# Shaping a minibinder against a Mycobacteriaceae integrase

The target was a site-specific integrase from Mycobacteriaceae, possibly a single domain of it.

Target sequence: MLTHEQFDILQVSTTEYWWEFQEFLVASGCRWSEATALQPAEHIDERKGTVKIRQAWKYSPGKGYYLGSPKTKRSRREIDIPDRILSRVDFPKDWMFLNRQGGPVRYHGYKRRVWDPAVERSGPLSPPTPHDLRHTCASWLLLAGVPITVVSHHLGHENIRITVDTYGDVDRHGDVVAQPRRHCGAPGRRRVHM

Starting minibinder: MKIKYELEVEPGGIKIKKEVEINLDKEINHVSFPVKDKKGNEYIAKVLLIRKIEKGKLKYVAVVSVWLNGIFFDRVYEIINV

Every structure and every effect on binding described here was predicted by computer, not measured.

## The strand facing target H4 and E23

When we introduced R75→V, what we saw was far looser predicted binding. The binder's R75 had formed salt bridges with target D8 and E23, hydrogen-bonded to H4 and rested against F7. The valine variant could not be placed reliably on the target, probably because a short, uncharged side chain can neither reach nor pair with those acids. The starting design remained the running best.

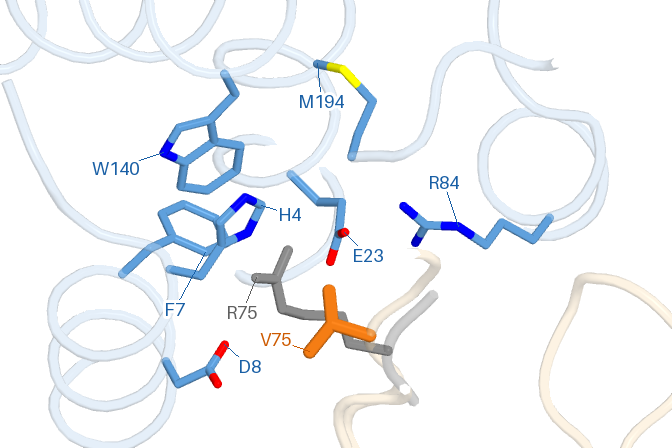
R75→V, overlaid on the earlier pose near target H4, F7, D8 and E23, with the old side chain gray, the new one orange and target residues blue. Only one of the repeated predictions is pictured each time, with dashes for its possible hydrogen bonds; some don't hold up in repeat predictions, and the text doesn't count them.

The predicted affinity of the variant carrying L48→F, W67→K, F72→M and F73→N decreased sharply. L48 had touched target D8, W67 and F72 had lain against target H4, and F72 and F73 had met the target's tail around H193. No dependable binding arrangement emerged. Stripping aromatic rings from this patch may have been costly, but the replacements could not be judged separately.

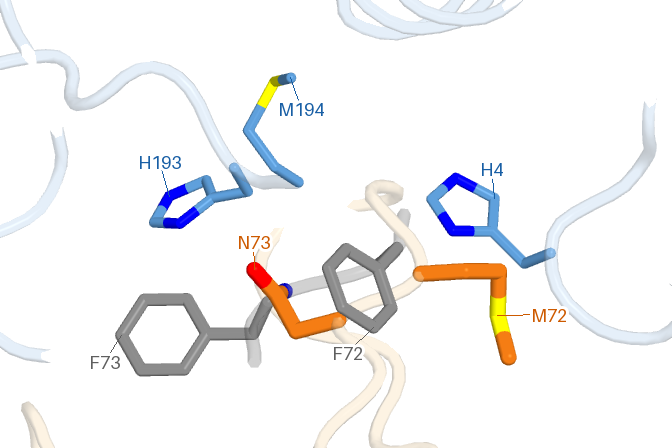
F72→M and F73→N, overlaid on the earlier pose beside target H4, H193 and M194.

Where F72→Q was made alone, the binder's predicted affinity slipped. Phenylalanine had covered target H4, H193 and M194, whereas glutamine only grazed H4 and A186. The binder moved, and its R75 lost the hydrogen bond to target H4. A flat ring probably suits that histidine better than a flexible polar chain does.

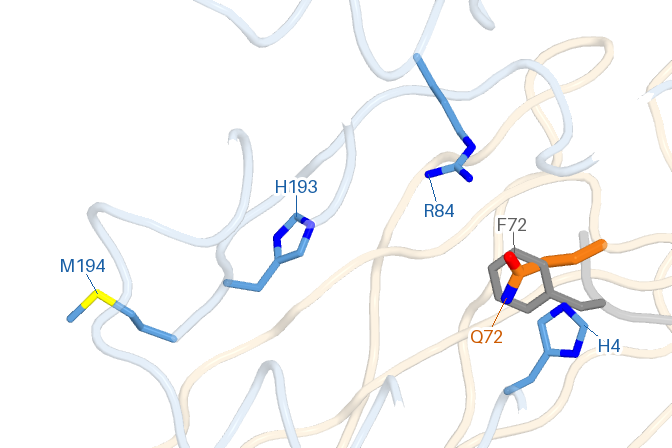
F72→Q with target H4, R84, H193 and M194.

## Around target E16 and W19

Think of E54→L as a predicted upgrade to binding. The binder's E54 had sat close to target E16, one negative charge beside another. Leucine made no lasting contact with the target, so the gain most likely came from relieving repulsion. It came even though L48 loosened from target D8 and F72 and F73 lost contacts with the target's tail. This variant became the running best, and L54 was carried forward.

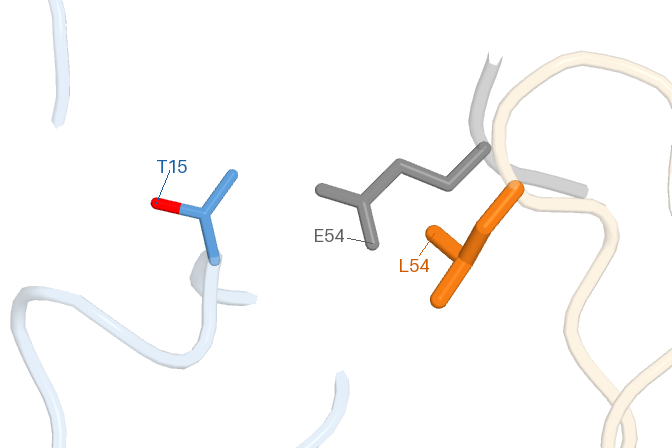
E54→L near target T15.

When we introduced W67→M and Y77→K, modelled binding became far looser. W67 had rested on target H4, but methionine left it and merely brushed A178. Y77 had hydrogen-bonded to target Q11 and E23 while lying against W19. Lysine kept the Q11 and W19 contacts and formed a salt bridge with E23, which looked reasonable in itself. Losing the tryptophan, along with the hydrogen bond from R75 to target H4, may have mattered more, though neither replacement was isolated.

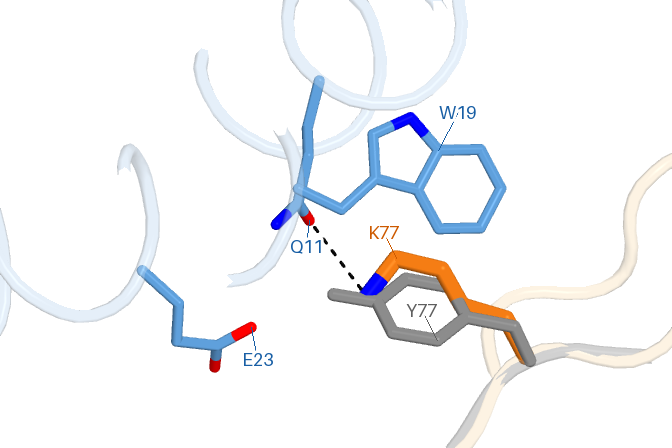
Y77→K with target Q11, W19 and E23, the old binder overlaid on the new pose.

The computed affinity of the L48→F and Y77→R variant also decreased steeply. L48 had only skimmed target D8 and I9, and phenylalanine settled against E5 instead. Arginine at 77 stayed on target W19 and paired with E23, but let go of Q11. The binder moved and its I79 left target W19. Either larger side chain could have disturbed the fit, and a new salt bridge was not enough to compensate.

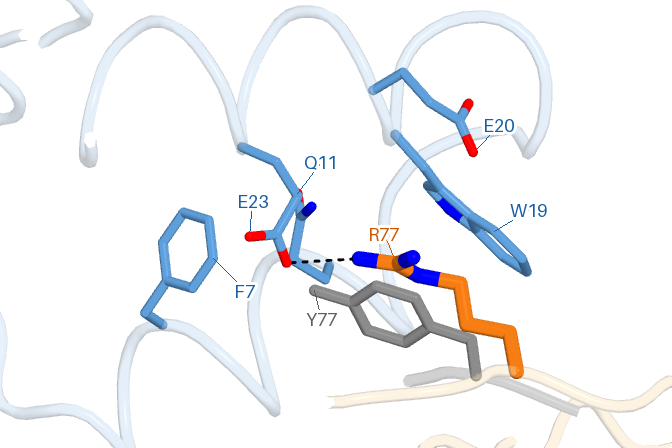
Y77→R among target F7, Q11, W19, E20 and E23.

## Beside target R84

Where D74→T was made, predicted affinity fell. The binder's aspartate had lain against target R84 in a salt bridge, while neutral threonine hardly reached it. As the binder readjusted, L48 and V63 gained contacts on the target helix bearing D8 and V12, but these apparently did not repay the lost charge pair.

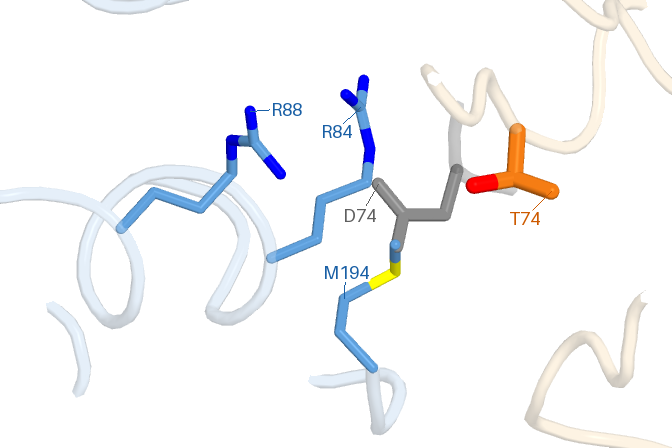
D74→T near target R84, R88 and M194.

Think of I50→Y, F73→L, D74→N and I79→F together as a downgrade to modelled binding. Y50 kept target V12 but gave up I9. L73 reached target R182, where phenylalanine had held no stable contact, and F79 added target E16 to its contact with W19. Asparagine at 74 has nearly the shape of aspartate without the charge, and it lost the salt bridge to target R84. That echoed the threonine result, although the other replacements may have contributed.

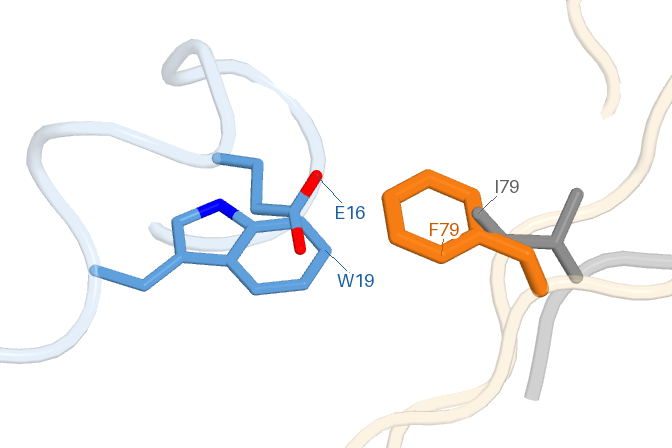
I79→F with target E16 and W19, the old binder overlaid on the new pose.

When we introduced D74→Y alone, the prediction was much looser binding. Tyrosine still lay against target R84 but could not form the salt bridge, suggesting that this position needs negative charge more than simple contact. The contacts did not explain why tyrosine fared worse than threonine.

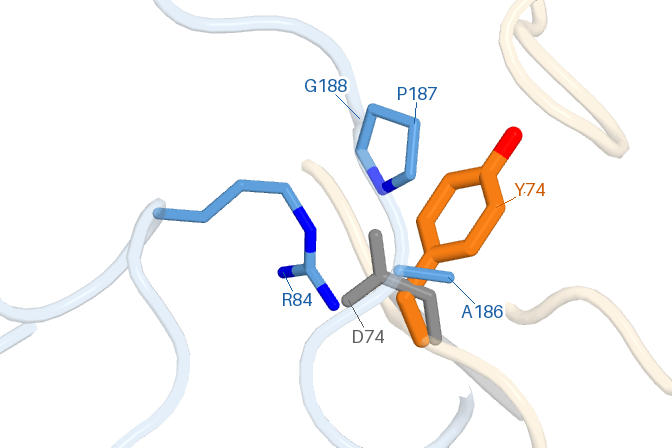
D74→Y near target R84 and A186 to G188, the old binder overlaid on the new pose.

## Across the helix from target H4 to V12

The V63→F and I79→Y variant's predicted affinity decreased greatly. V63 had touched target D8, and phenylalanine spread onto Q11 and V12 as well. Y79 kept target W19 and added a hydrogen bond to E16. Meanwhile the binder's R75 drew away from target F7, and its Y77 lost the hydrogen bond to Q11. The added bulk may have pried established contacts apart, so a list of new contacts should always be read alongside what was lost.

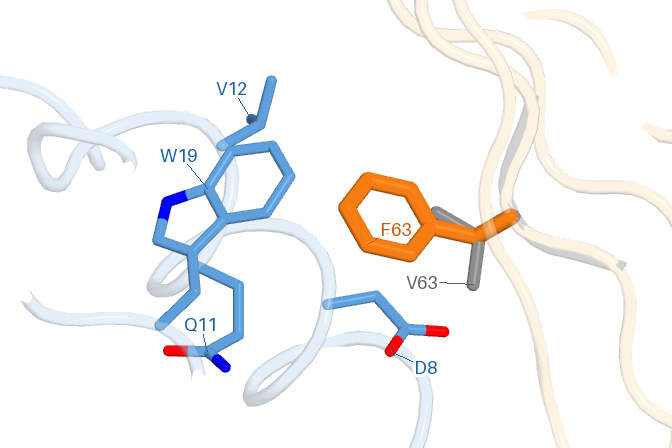
V63→F with target D8, Q11, V12 and W19, the old binder overlaid on the new pose.

Where K52→I, V61→A, F72→Y and I79→Y were made, computed affinity dropped a long way. I52 touched target V12 as lysine had, while the smaller A61 kept V12 but lost W19. Y72 stayed on target H4, reached M194 and hydrogen-bonded to R84. Y79 remained on target W19 and bonded to the backbone of V12. Both variants containing Y79 lost the hydrogen bond from Y77 to target Q11, which casts suspicion on that replacement without proving it responsible.

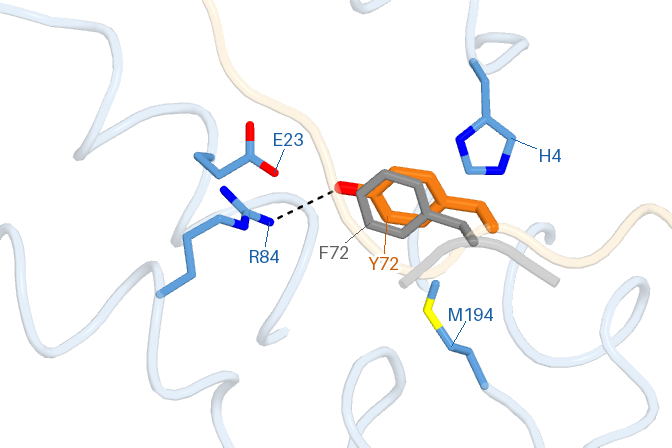
F72→Y with target H4, E23, R84 and M194.

Think of F72→M, F73→Y, D74→T and R75→L as a severe downgrade to predicted binding. The variant had no trustworthy placement on the target. It had given up the ring against target H4, the acid paired with R84 and the arginine bridging D8 and E23. Replacements at each of those binder positions had already hurt on their own, so there was little reason to blame position 73, which had no lasting contact to lose.

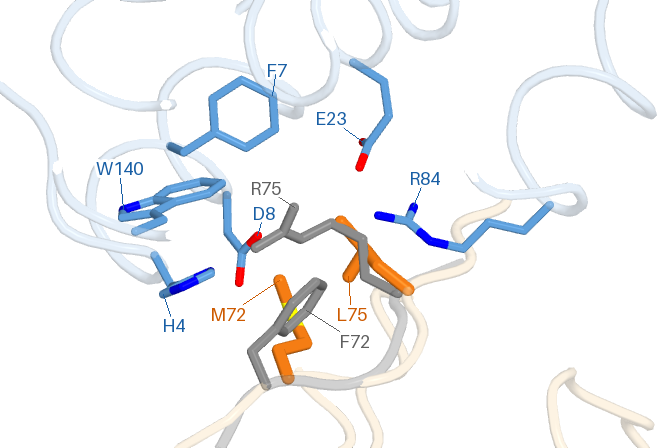
R75→L and F72→M, overlaid on the earlier pose near target H4, F7, D8, E23 and R84.

When we introduced I50→A, predicted binding held about steady. Isoleucine had covered target I9 and V12, and alanine kept only V12. The binder shifted so that L48 and V63 also met target V12, perhaps making up the difference. With no clear gain, the running best kept I50.

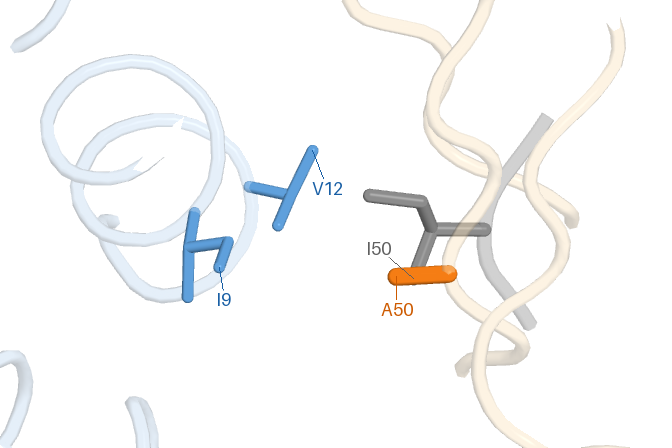
I50→A with target I9 and V12.

The modelled affinity of the V61→L and F72→E variant decreased drastically, and its position on the target became uncertain. V61 had fitted against target V12 and W19, where leucine may have been too large. Glutamate at 72 removed the ring from target H4, as glutamine had, and added a charge. Either change could have been responsible.

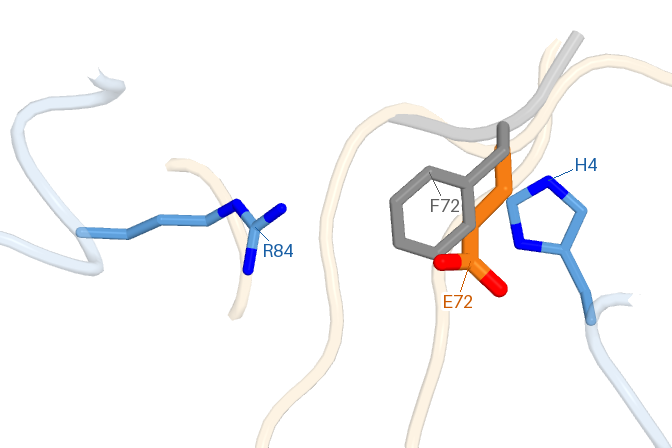
F72→E, overlaid on the earlier pose beside target H4 and R84.

Where L48→Y, K52→M, F72→L and V76→I were made, predicted affinity slid far down. Y48 lay against target E5 and I9, and M52 touched target T15 instead of V12. L72 still met target H4, though without a ring, and I76 only grazed target R88, as valine had. The binder's R75 also sat less snugly against target E23 and came close to the like-charged R84. No single cause stood out.

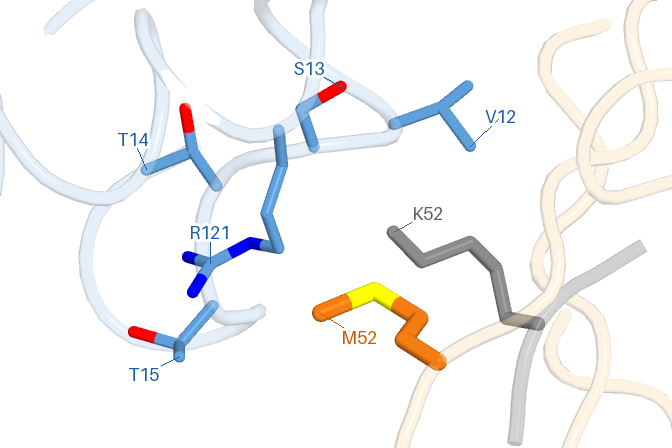
K52→M near target V12 to T15 and R121.

## Around target D8 and E23

Think of R75→W as a major downgrade to computed binding. In the running best, arginine bridged target D8 and E23, hydrogen-bonded to H4 and lay against F7 and W140. Tryptophan offered plenty of surface for those aromatic neighbours, yet no reliable complex was predicted. Small and large uncharged side chains had now both failed here, pointing to a need for positive charge on a long, flexible arm.

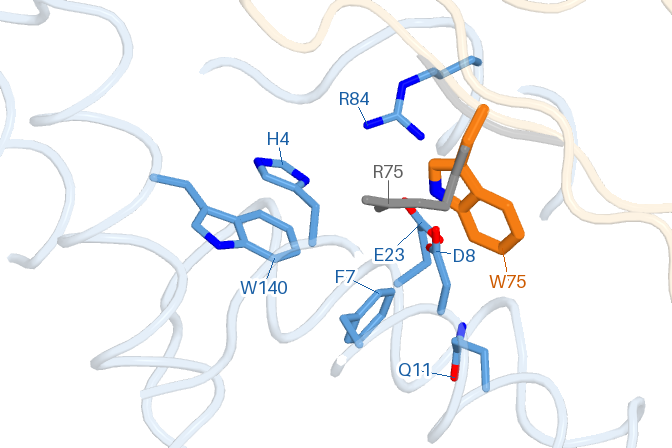
R75→W, overlaid on the earlier pose among target H4, F7, D8, Q11, E23 and W140.

When we introduced G13→D and S65→R, what we saw was tighter predicted binding. Binder position 13, in a loop, made no lasting target contact before or after. S65 had made none either, but arginine reached target H4 and formed a salt bridge with D8. The binder resettled, its H30 hydrogen-bonding to target E5 while V61 and I79 left target W19. The new charge pair was the likelier source of the gain, although it was never tested alone. Both replacements joined the running best.

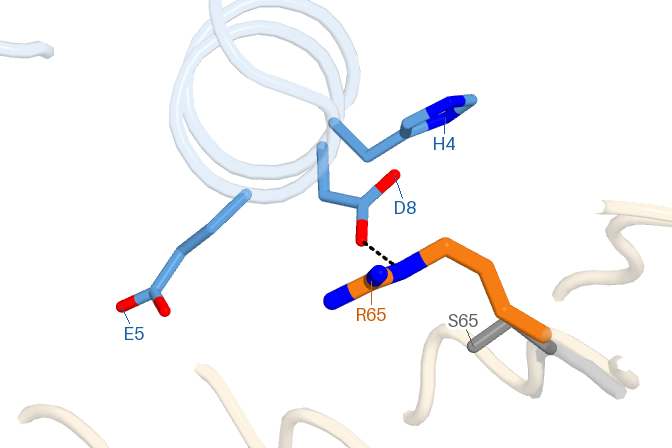
S65→R with target H4, E5 and D8.

The predicted affinity of the N41→R, F72→H, F73→M and Y77→K variant increased. Neither R41 nor M73 held a stable target contact, and histidine at 72 kept a flat ring against target H4. K77 stayed on target W19 and exchanged the tyrosine's hydrogen bonds for a salt bridge with E23, despite the nearby positive charge of R88. Elsewhere, V61 returned to target W19, I71 met target A144, and R75 hydrogen-bonded to target Q11 in place of H4.

All of these replacements were kept, and none could be credited alone. Y77→K had earlier appeared in a much poorer variant, which lacked both W67 and R65, a reminder that a replacement can share the fate of its companions.

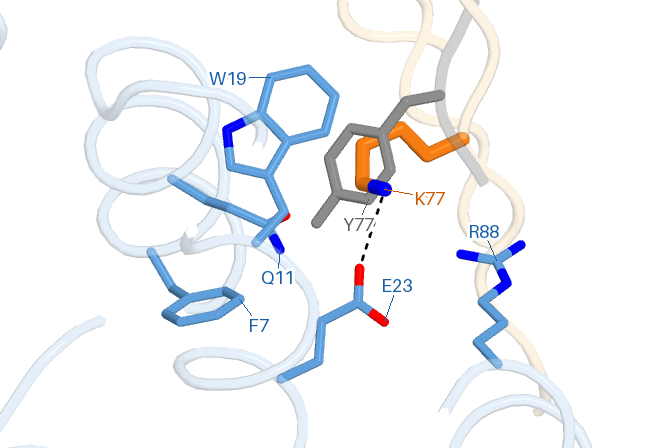
Y77→K among target F7, Q11, W19, E23 and R88.

## The interface as a whole

That variant was the best overall, carrying G13→D, N41→R, E54→L, S65→R, F72→H, F73→M and Y77→K. It was predicted to bind far better than the starting design, with a confidently modelled interface.

Final minibinder: MKIKYELEVEPGDIKIKKEVEINLDKEINHVSFPVKDKKGREYIAKVLLIRKILKGKLKYVAVVRVWLNGIHMDRVKEIINV

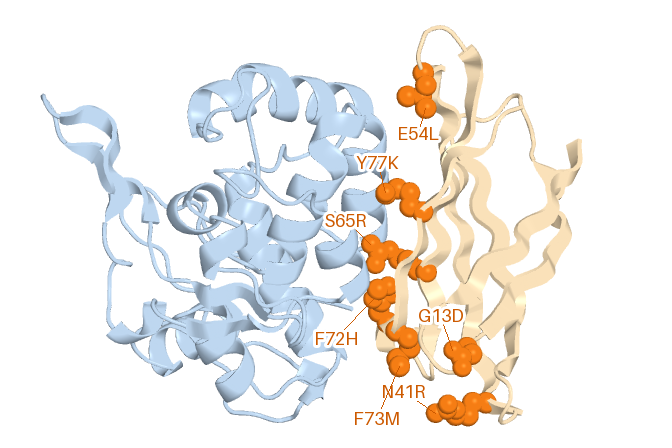
The final complex, with the target pale blue, the binder pale orange and side chains that differ from the start shown as orange spheres.

## What this target wants from a binder

Above all, the predictions favor matching the target's charges. On the binder, they favor arginine at 75 to bridge target D8 and E23, and aspartate at 74 to pair with target R84. Position 54, near target E16, did better with neutral leucine than with an acid. Arginine at 65 and lysine at 77 added pairings with target D8 and E23, though each succeeded only alongside other replacements.

Around those charges, the predictions favor flat rings against target H4, with tryptophan at binder position 67 and phenylalanine or histidine at 72. Modest hydrophobic side chains at binder positions 48, 50, 61 and 63 suited the target face running through E5, D8, I9, V12 and W19, and position 50 tolerated alanine. The binder's K52 held the target backbone at V12 and T14 in the best design. Contacts with the target's tail appeared dispensable.

The predictions argue against removing the charge at binder position 74 or 75, placing an acid beside target E16, or trading the ring at binder position 72 for a flexible chain. Large aromatics at binder positions 48, 63 and 79 also call for caution: they were tried only in combinations, but every such variant was predicted to bind less well despite its new contacts.